# Design review of a nanobody against Avd

The starting design was a nanobody (VHH) that had no reliably predicted position on its target, the diversity-generating retroelement protein Avd from Chloroflexota. Nothing was measured in a laboratory: all structures were computed, and each effect was judged from the predicted interface.

Target sequence: MSESPIFVKTYDLIQWLLPRTLKFSREYRFALAVPIQNHAFALQRCLIEAARANEKRETAYHLRQADVELTLLRYKIRLSRDLRVLNFQGYEHAGRLIDEVGRLLGGWMKQRGVDDAKAS

Starting nanobody sequence: QVQLQESGGGLVQPGGSLRLSCSASGSLSSMILVGWYRQALGKQRELVANIFLLSETNYIDSVKGRFTISRDNAKNMVYLQMNSLKPEDTAVYFCNAIRFGASPSEESTRYWGQGTQVTVSS

Structure prediction before any mutation:
Amino acid sequence: MSESPIFVKTYDLIQWLLPRTLKFSREYRFALAVPIQNHAFALQRCLIEAARANEKRETAYHLRQADVELTLLRYKIRLSRDLRVLNFQGYEHAGRLIDEVGRLLGGWMKQRGVDDAKAS
Amino acid sequence: QVQLQESGGGLVQPGGSLRLSCSASGSLSSMILVGWYRQALGKQRELVANIFLLSETNYIDSVKGRFTISRDNAKNMVYLQMNSLKPEDTAVYFCNAIRFGASPSEESTRYWGQGTQVTVSS
Repeated sequence: MSESPIFVKTYDLIQWLLPRTLKFSREYRFALAVPIQNHAFALQRCLIEAARANEKRETAYHLRQADVELTLLRYKIRLSRDLRVLNFQGYEHAGRLIDEVGRLLGGWMKQRGVDDAKAS
Repeated sequence: QVQLQESGGGLVQPGGSLRLSCSASGSLSSMILVGWYRQALGKQRELVANIFLLSETNYIDSVKGRFTISRDNAKNMVYLQMNSLKPEDTAVYFCNAIRFGASPSEESTRYWGQGTQVTVSS
């Protein structure tokens, strides 16, 4: 069974984020590390549920939730850089992984006619 | 520059409640993360709760279910409702806010209030 690229890239993102966030200083554990980890796993859950849904409405719901989780993840990664919990190289790498998942998610949402529901 | 001012501290019996307020002199809608820290005598300042601009909240385990953080961006206020207070909650409570830099090369700025004393004793 071949994996869709979005699941491969989401796994790559989690595999990189988990060990890096476990190294965050204690001050940022609850403010950044744990929320980042939760967003990444929630993103993965939403994508799996979207793939398994039998109805277009269910698929659209889960894709919108995935987009929210990815957006929240982007914010916390930028905050991690700005507070110097991630160095510049870590920030750029996390950004590239997030951007790749975002492109694939956007394509999936467009293919299904899902409007982009931005968290603001 | 944004200035933060805490209020609402005081002396309360165990089991009691207090509501801390933090007023900002600038727009809170530019603050990606706002929160409360506390510092007990002889201890390091620790996070208590925070709330992101999009309303996601986080709490340390010792206050979950007892404390509630909220923000009112229109009034430039942040609140910490503290219920079921215990002697170990005694500390100076500090309001904190973090503003994102305007561009990728500009670092975020962290602002602190001066603190308000909360004392829980019989």

Residues are numbered sequentially along each chain, without an antibody numbering scheme. All substitutions were in the nanobody, whose three binding loops are called CDR1, CDR2 and CDR3.

Mutant 1. Isoleucine 32 to valine in CDR1, together with serine 108 to arginine in CDR3, ranked lower than the starting design. One substitution shortened a hydrophobic side chain, and the other replaced a small polar one with a long, positively charged one. Neither design could be placed on Avd with confidence, so contacts could not explain the result, and both substitutions were dropped.

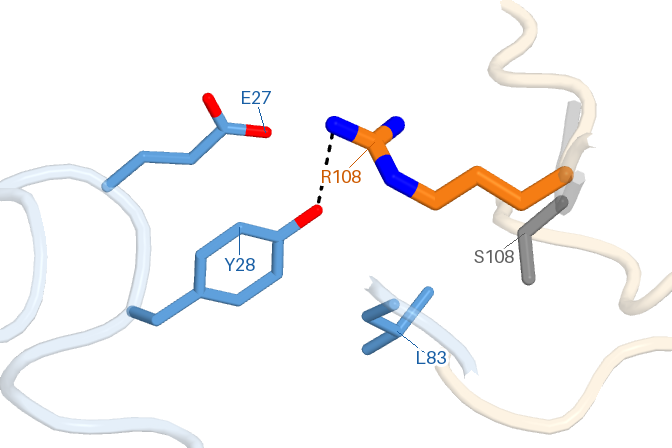
Serine 108 to arginine, with the old binder laid onto the new pose, the old side chain gray, the new one orange, and target Glu27, Tyr28 and Leu83 blue. Each close-up shows one of several predicted models, with close polar atoms joined by dashes; some don't hold up in repeat predictions, and the text doesn't count them.

Mutant 2. Phenylalanine 52 to leucine in CDR2 was predicted to be deleterious relative to the starting design. Leucine kept the position hydrophobic but gave up the broad face of an aromatic ring. Lost packing surface was a possible cause, although the complex was too uncertain before and after to show it. Phe52 stayed.

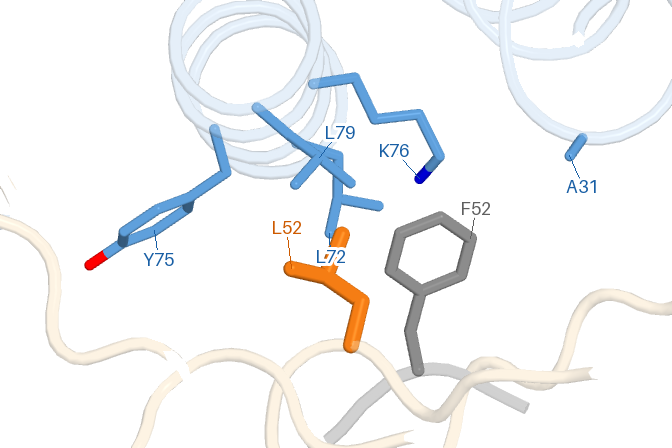
Phenylalanine 52 to leucine, with target Ala31, Leu72, Tyr75, Lys76 and Leu79.

Mutant 3. With tyrosine 59 to leucine in CDR2, predicted binding was improved over the starting design. The nanobody now took up a defined position, in which Leu59 only grazed target Phe30. So light a contact hardly explained the gain, and the smaller side chain may instead have helped the surrounding residues settle against Avd. This mutant became the current lead.

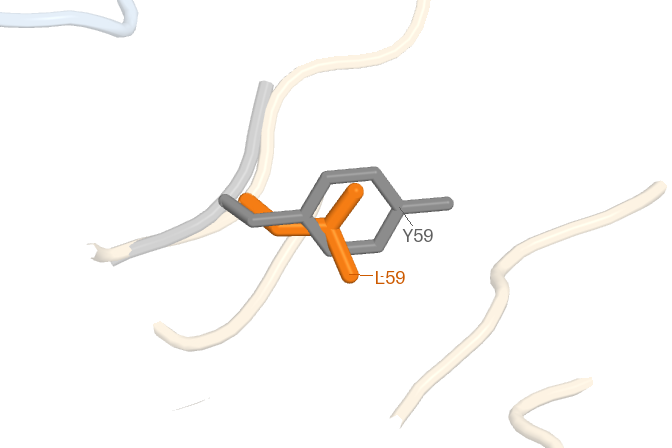
Tyrosine 59 to leucine, with the old binder laid onto the new pose and no target residue near enough to draw.

Mutant 4. Asparagine 58 to leucine in CDR2 was predicted to be severely damaging to the current lead. Asn58 had rested against Ala31 in a target loop, and with leucine the nanobody lost its defined position. Although alanine is a plausible partner for a hydrophobic residue, this site may have needed the shape or polarity of the asparagine amide. Asn58 was kept.

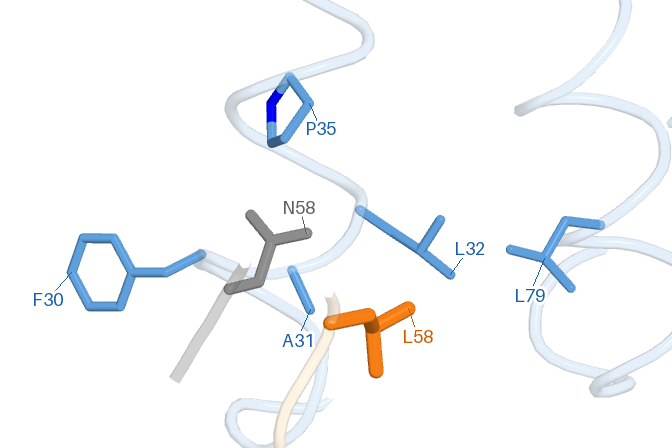
Asparagine 58 to leucine, with target Phe30, Ala31, Leu32, Pro35 and Leu79.

Mutant 5. Asparagine 58 to glycine ranked far lower than the current lead. Glycine removed the side chain that had met target Ala31 and allowed the CDR2 backbone more freedom, and the modelled complex became uncertain. Taken with the leucine result, this suggested a specific fit for asparagine, since neither a larger hydrophobic group nor extra room could replace it.

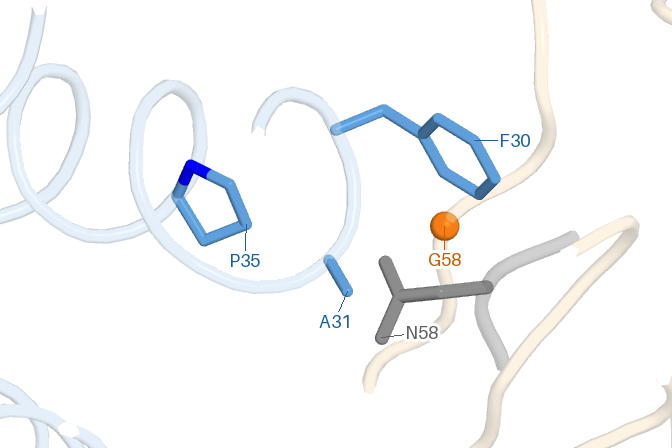
Asparagine 58 to glycine, with target Phe30, Ala31 and Pro35.

Mutant 6. Changing glutamate 56 to phenylalanine in CDR2 sharply reduced predicted binding. In the current lead, Glu56 formed a salt bridge with Lys76 on a target helix, whereas the mutant had no dependable placement. A bulky, uncharged ring cannot reproduce that pairing of opposite charges, which probably accounted for the loss. Glu56 was retained.

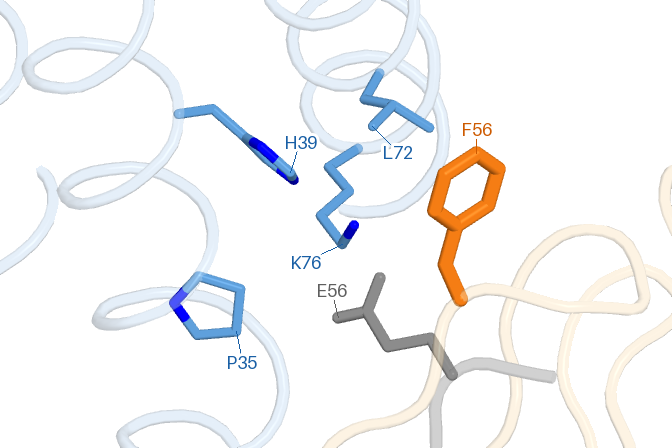
Glutamate 56 to phenylalanine, with target Pro35, His39, Leu72 and Lys76.

Mutant 7. Leucine 59 to isoleucine in CDR2 was expected to give a much weaker binder than the current lead. The faint contact between Leu59 and target Phe30 did not explain why an isomer should unsettle the whole complex. Isoleucine branches closer to the backbone and tyrosine is larger, so the preference for leucine over both may have reflected local fit within the nanobody. Leu59 stayed.

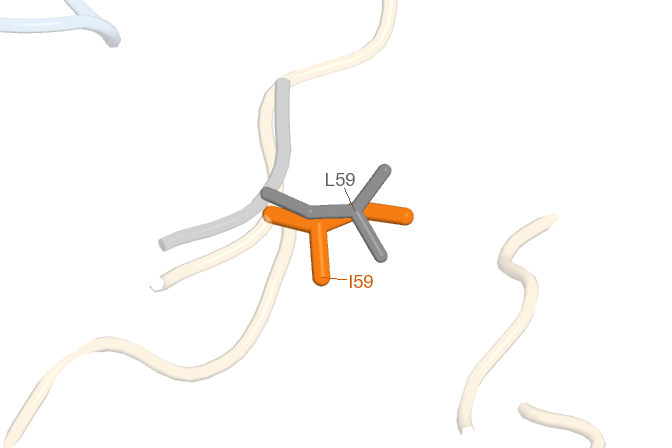
Leucine 59 to isoleucine, with no target residue close enough to appear.

Mutant 8. Phenylalanine 100 to valine in CDR3 was predicted to be strongly deleterious. In the current lead, Phe100 lay against target Tyr75, Arg78 and Leu79, a helical patch offering an aromatic ring and aliphatic carbon to pack with. Valine was probably too short to span those residues, and the nanobody no longer docked convincingly. The substitution was discarded.

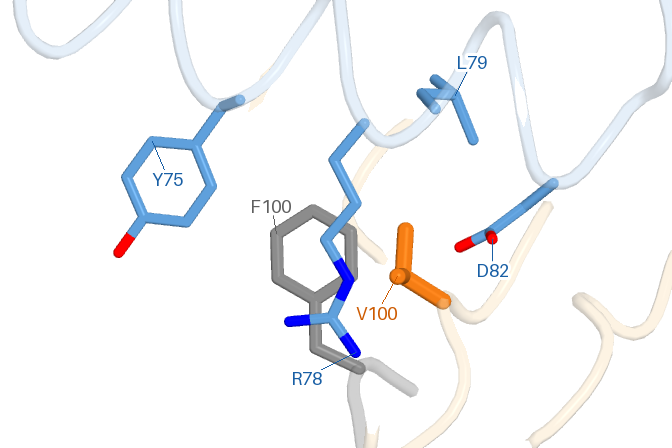
Phenylalanine 100 to valine, with target Tyr75, Arg78, Leu79 and Asp82.

Mutant 9. Predicted binding was greatly reduced by serine 105 to isoleucine in CDR3. Ser105 had made no consistent contact with Avd in the current lead, yet the mutant's position became unclear, so no lost contact accounted for the result. A branched hydrophobic residue may have disturbed the shape of the loop or been poorly suited to solvent. Serine was kept.

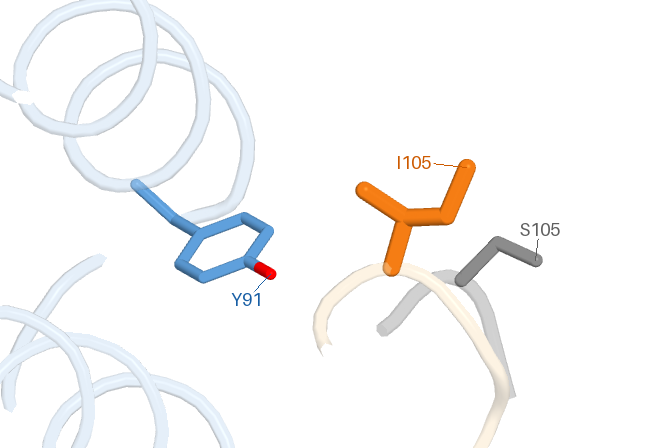
Serine 105 to isoleucine, with target Tyr91.

Mutant 10. Leucine 33 to proline in CDR1, combined with phenylalanine 100 to tryptophan in CDR3, ranked far below the current lead. Leu33 had brushed target Leu79 and Leu83, while Phe100 had covered target Tyr75, Arg78 and Leu79. No trustworthy interface remained in the mutant. Proline could have distorted the backbone, and tryptophan could have crowded the patch, but their effects could not be separated. Neither was carried forward.

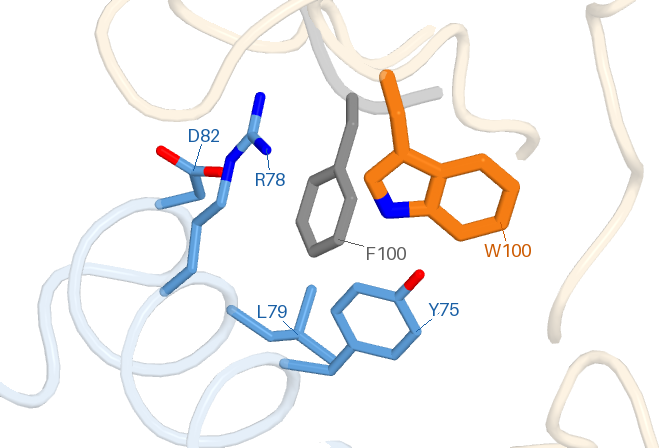
Phenylalanine 100 to tryptophan, with the mutant laid onto the earlier design's pose beside target Tyr75, Arg78, Leu79 and Asp82.

Mutant 11. Phenylalanine 100 to leucine and proline 104 to tyrosine, both in CDR3, were together predicted to be damaging. The current lead had the Phe100 ring on the target helix and a backbone hydrogen bond between Pro104 and target Tyr91, while the mutant's contacts could not be assigned. Losing the ring, losing proline's restraint on the loop, or both might have been responsible. The pair was dropped.

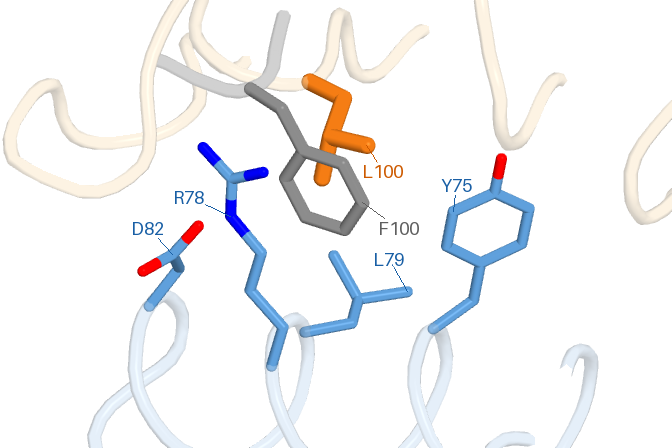
Phenylalanine 100 to leucine, with target Tyr75, Arg78, Leu79 and Asp82.

Mutant 12. Glutamate 107 to glutamine in CDR3 was expected to make a far weaker binder than the current lead. Glu107 had formed a salt bridge with target Arg84, and with glutamine the nanobody's orientation became doubtful. Because the two side chains are nearly the same size, the missing negative charge was the likely cause on this arginine-rich part of Avd. Glu107 remained.

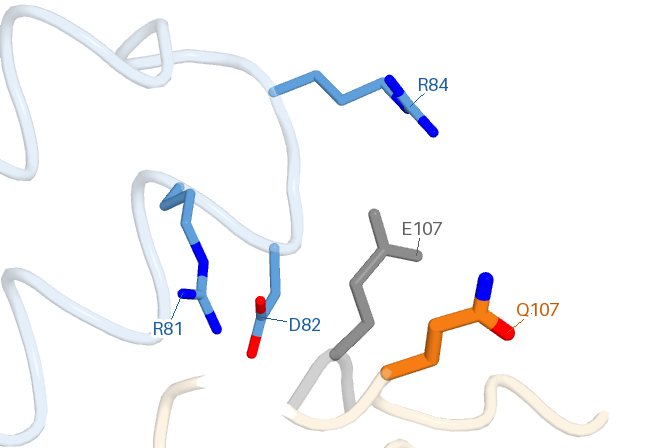
Glutamate 107 to glutamine, with target Arg81, Asp82 and Arg84.

Mutant 13. Serine 105 to threonine in CDR3 ranked lower than the current lead. Serine had no persistent target contact and the mutant could not be placed securely, leaving the cause open. Threonine and isoleucine both branch next to the backbone, which this loop may have disfavored, and threonine's smaller size or retained hydroxyl may have made its penalty milder. Ser105 stayed.

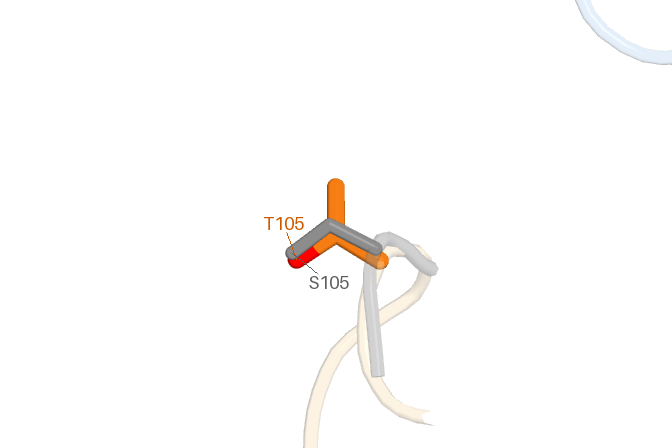
Serine 105 to threonine, with no target residue near enough to be shown.

Mutant 14. Isoleucine 98 to leucine in CDR3 was predicted to be highly advantageous. Ile98 had packed against target Leu79 and Leu83, whereas Leu98 engaged only Leu79, so added contact at this position did not explain the gain. Moving the branch away from the backbone may have eased the base of CDR3 into a better fit while keeping a hydrophobic group on a hydrophobic surface. This mutant, carrying Leu59 and Leu98, became the current lead.

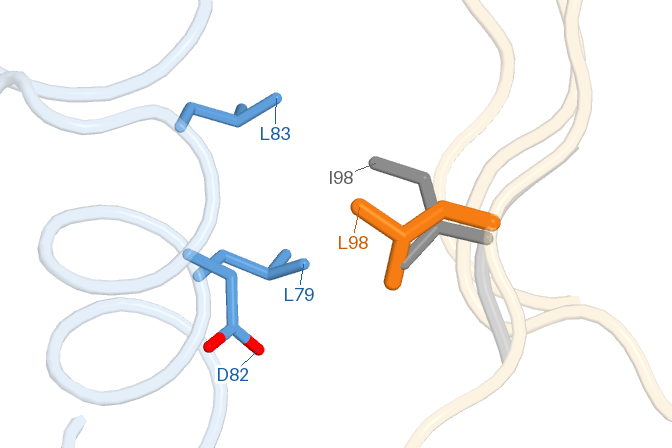
Isoleucine 98 to leucine, with target Leu79, Asp82 and Leu83.

Mutant 15. Serine 103 to phenylalanine in CDR3 ranked far lower than the current lead. Ser103 had shared a backbone hydrogen bond with target Arg78, and the mutant lacked a well-defined interface. A backbone bond can survive a change of side chain, so the large ring may have acted indirectly, by altering how this version of the loop lay. The current lead was unchanged.

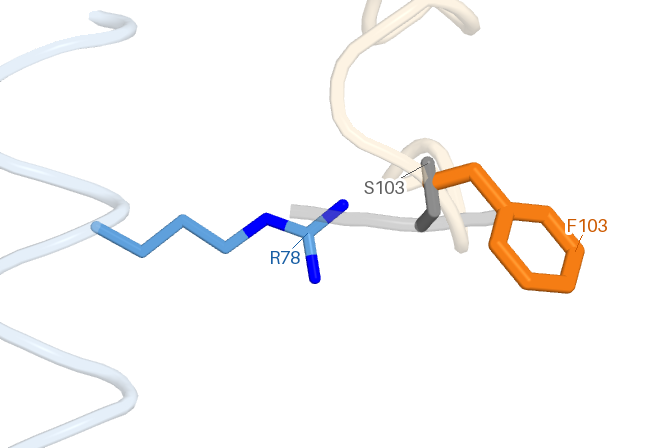
Serine 103 to phenylalanine, with the mutant laid onto the earlier design's pose beside target Arg78.

Mutant 16. Leucine 33 to methionine in CDR1 was predicted to be highly deleterious. In the current lead, Leu33 sat against target Leu79, but with methionine the complex could not be modelled reliably. Both residues are hydrophobic, which suggested that compact, branched leucine fitted here better than a longer, more flexible chain. Leu33 was retained.

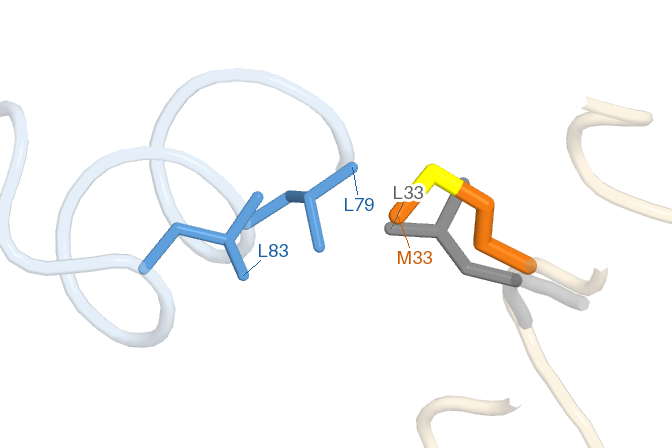
Leucine 33 to methionine, with target Leu79 and Leu83.

Mutant 17. Serine 103 to phenylalanine and arginine 110 to glutamine, both in CDR3, were together predicted to be beneficial. Phe103 preserved the backbone hydrogen bond to target Arg78. Arg110 had skimmed target Leu83, and Gln110 lightly touched both that residue and target Asp82. Elsewhere, Leu98 gained packing against target Leu83, and Glu106 gained a backbone hydrogen bond to target Arg81. Since Phe103 alone had ranked far lower in the same background, Gln110 was what reversed the outcome, perhaps by removing a positive charge near an already basic target surface and letting CDR3 settle closer. Gln110 was not tried alone, so whether Phe103 added anything remained unknown. The double mutant became the current lead.

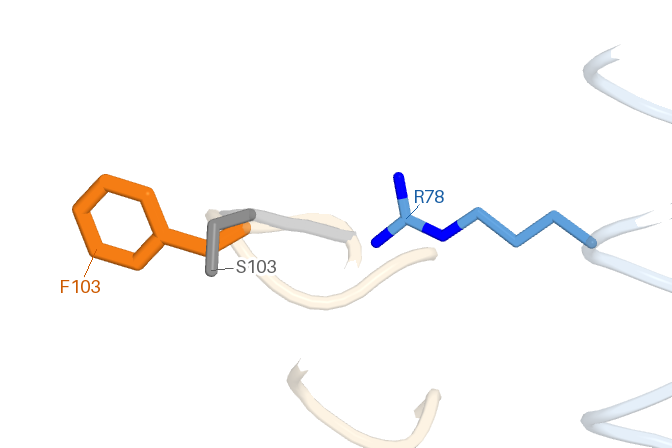
Serine 103 to phenylalanine, with target Arg78.

Mutant 18. Asparagine 58 to glycine in CDR2, repeated on the current lead, greatly reduced predicted binding. Asn58 now lay against both Phe30 and Ala31 of the target, and without its side chain the nanobody again had no clear position. The intervening CDR3 substitutions apparently could not make up for this residue at the target loop, and asparagine was kept.

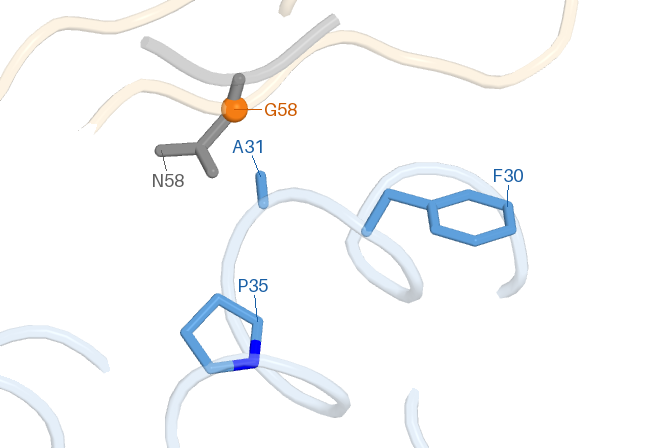
Asparagine 58 to glycine, with target Phe30, Ala31 and Pro35.

The best design overall was mutant 17, which ranked far higher than the starting design and had a confidently predicted interface. It carried tyrosine 59 to leucine, isoleucine 98 to leucine, serine 103 to phenylalanine and arginine 110 to glutamine.

Final nanobody sequence: QVQLQESGGGLVQPGGSLRLSCSASGSLSSMILVGWYRQALGKQRELVANIFLLSETNLIDSVKGRFTISRDNAKNMVYLQMNSLKPEDTAVYFCNALRFGAFPSEESTQYWGQGTQVTVSS

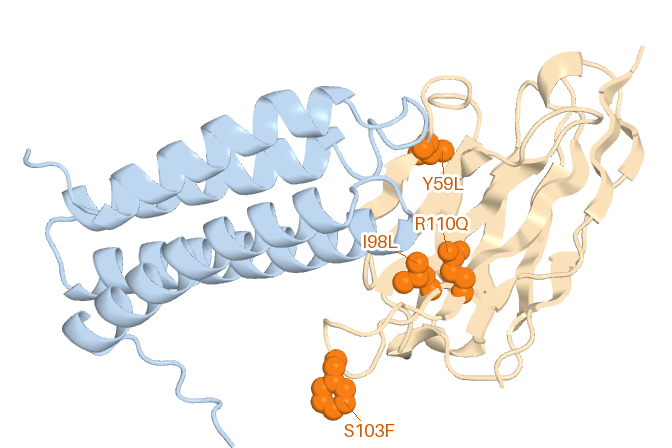
The whole final complex, with the target pale blue, the binder pale orange, and side chains that differ from the start as orange spheres.

Against Avd, the predictions favored closely fitted hydrophobic side chains around target Leu79, which was met in the final design by nanobody Ile32, Leu33, Phe52, Leu98 and Phe100. Nanobody Phe52 also reached target Leu72, Tyr75 and Lys76, Phe100 reached target Tyr75 and Arg78, and Leu98 reached target Leu83. Single substitutions supported phenylalanine at binder positions 52 and 100 and leucine at 33 and 98, each over another hydrophobic residue, so shape appeared to matter.

Around that core, the predictions favored acidic side chains and backbone hydrogen bonds facing the target's basic residues. Nanobody Glu56 paired with target Lys76. Backbone hydrogen bonds linked nanobody Gly101 and Phe103 to target Arg78, and Pro104 and Glu106 to target Arg81, while Ser108 rested on target Asp82. Glutamate was preferred at binder position 107 when tested, although its salt bridge was not among the final contacts. Glutamine was preferred to arginine at 110, at least alongside Phe103.

The target loop provided a second contact area. Nanobody Asn58 met target Phe30 and Ala31, and the untested framework residues Tyr37, Leu47, Ile60, Asp61 and Lys64 between them engaged target Glu27, Tyr28 and Phe30. Here the predictions favored asparagine at binder position 58 and leucine at 59. Across the binder, they argued against shrinking the core phenylalanines, removing the charge at 56 or 107, replacing Asn58, or putting a side chain that branches next to the backbone at 59, 98 or 105.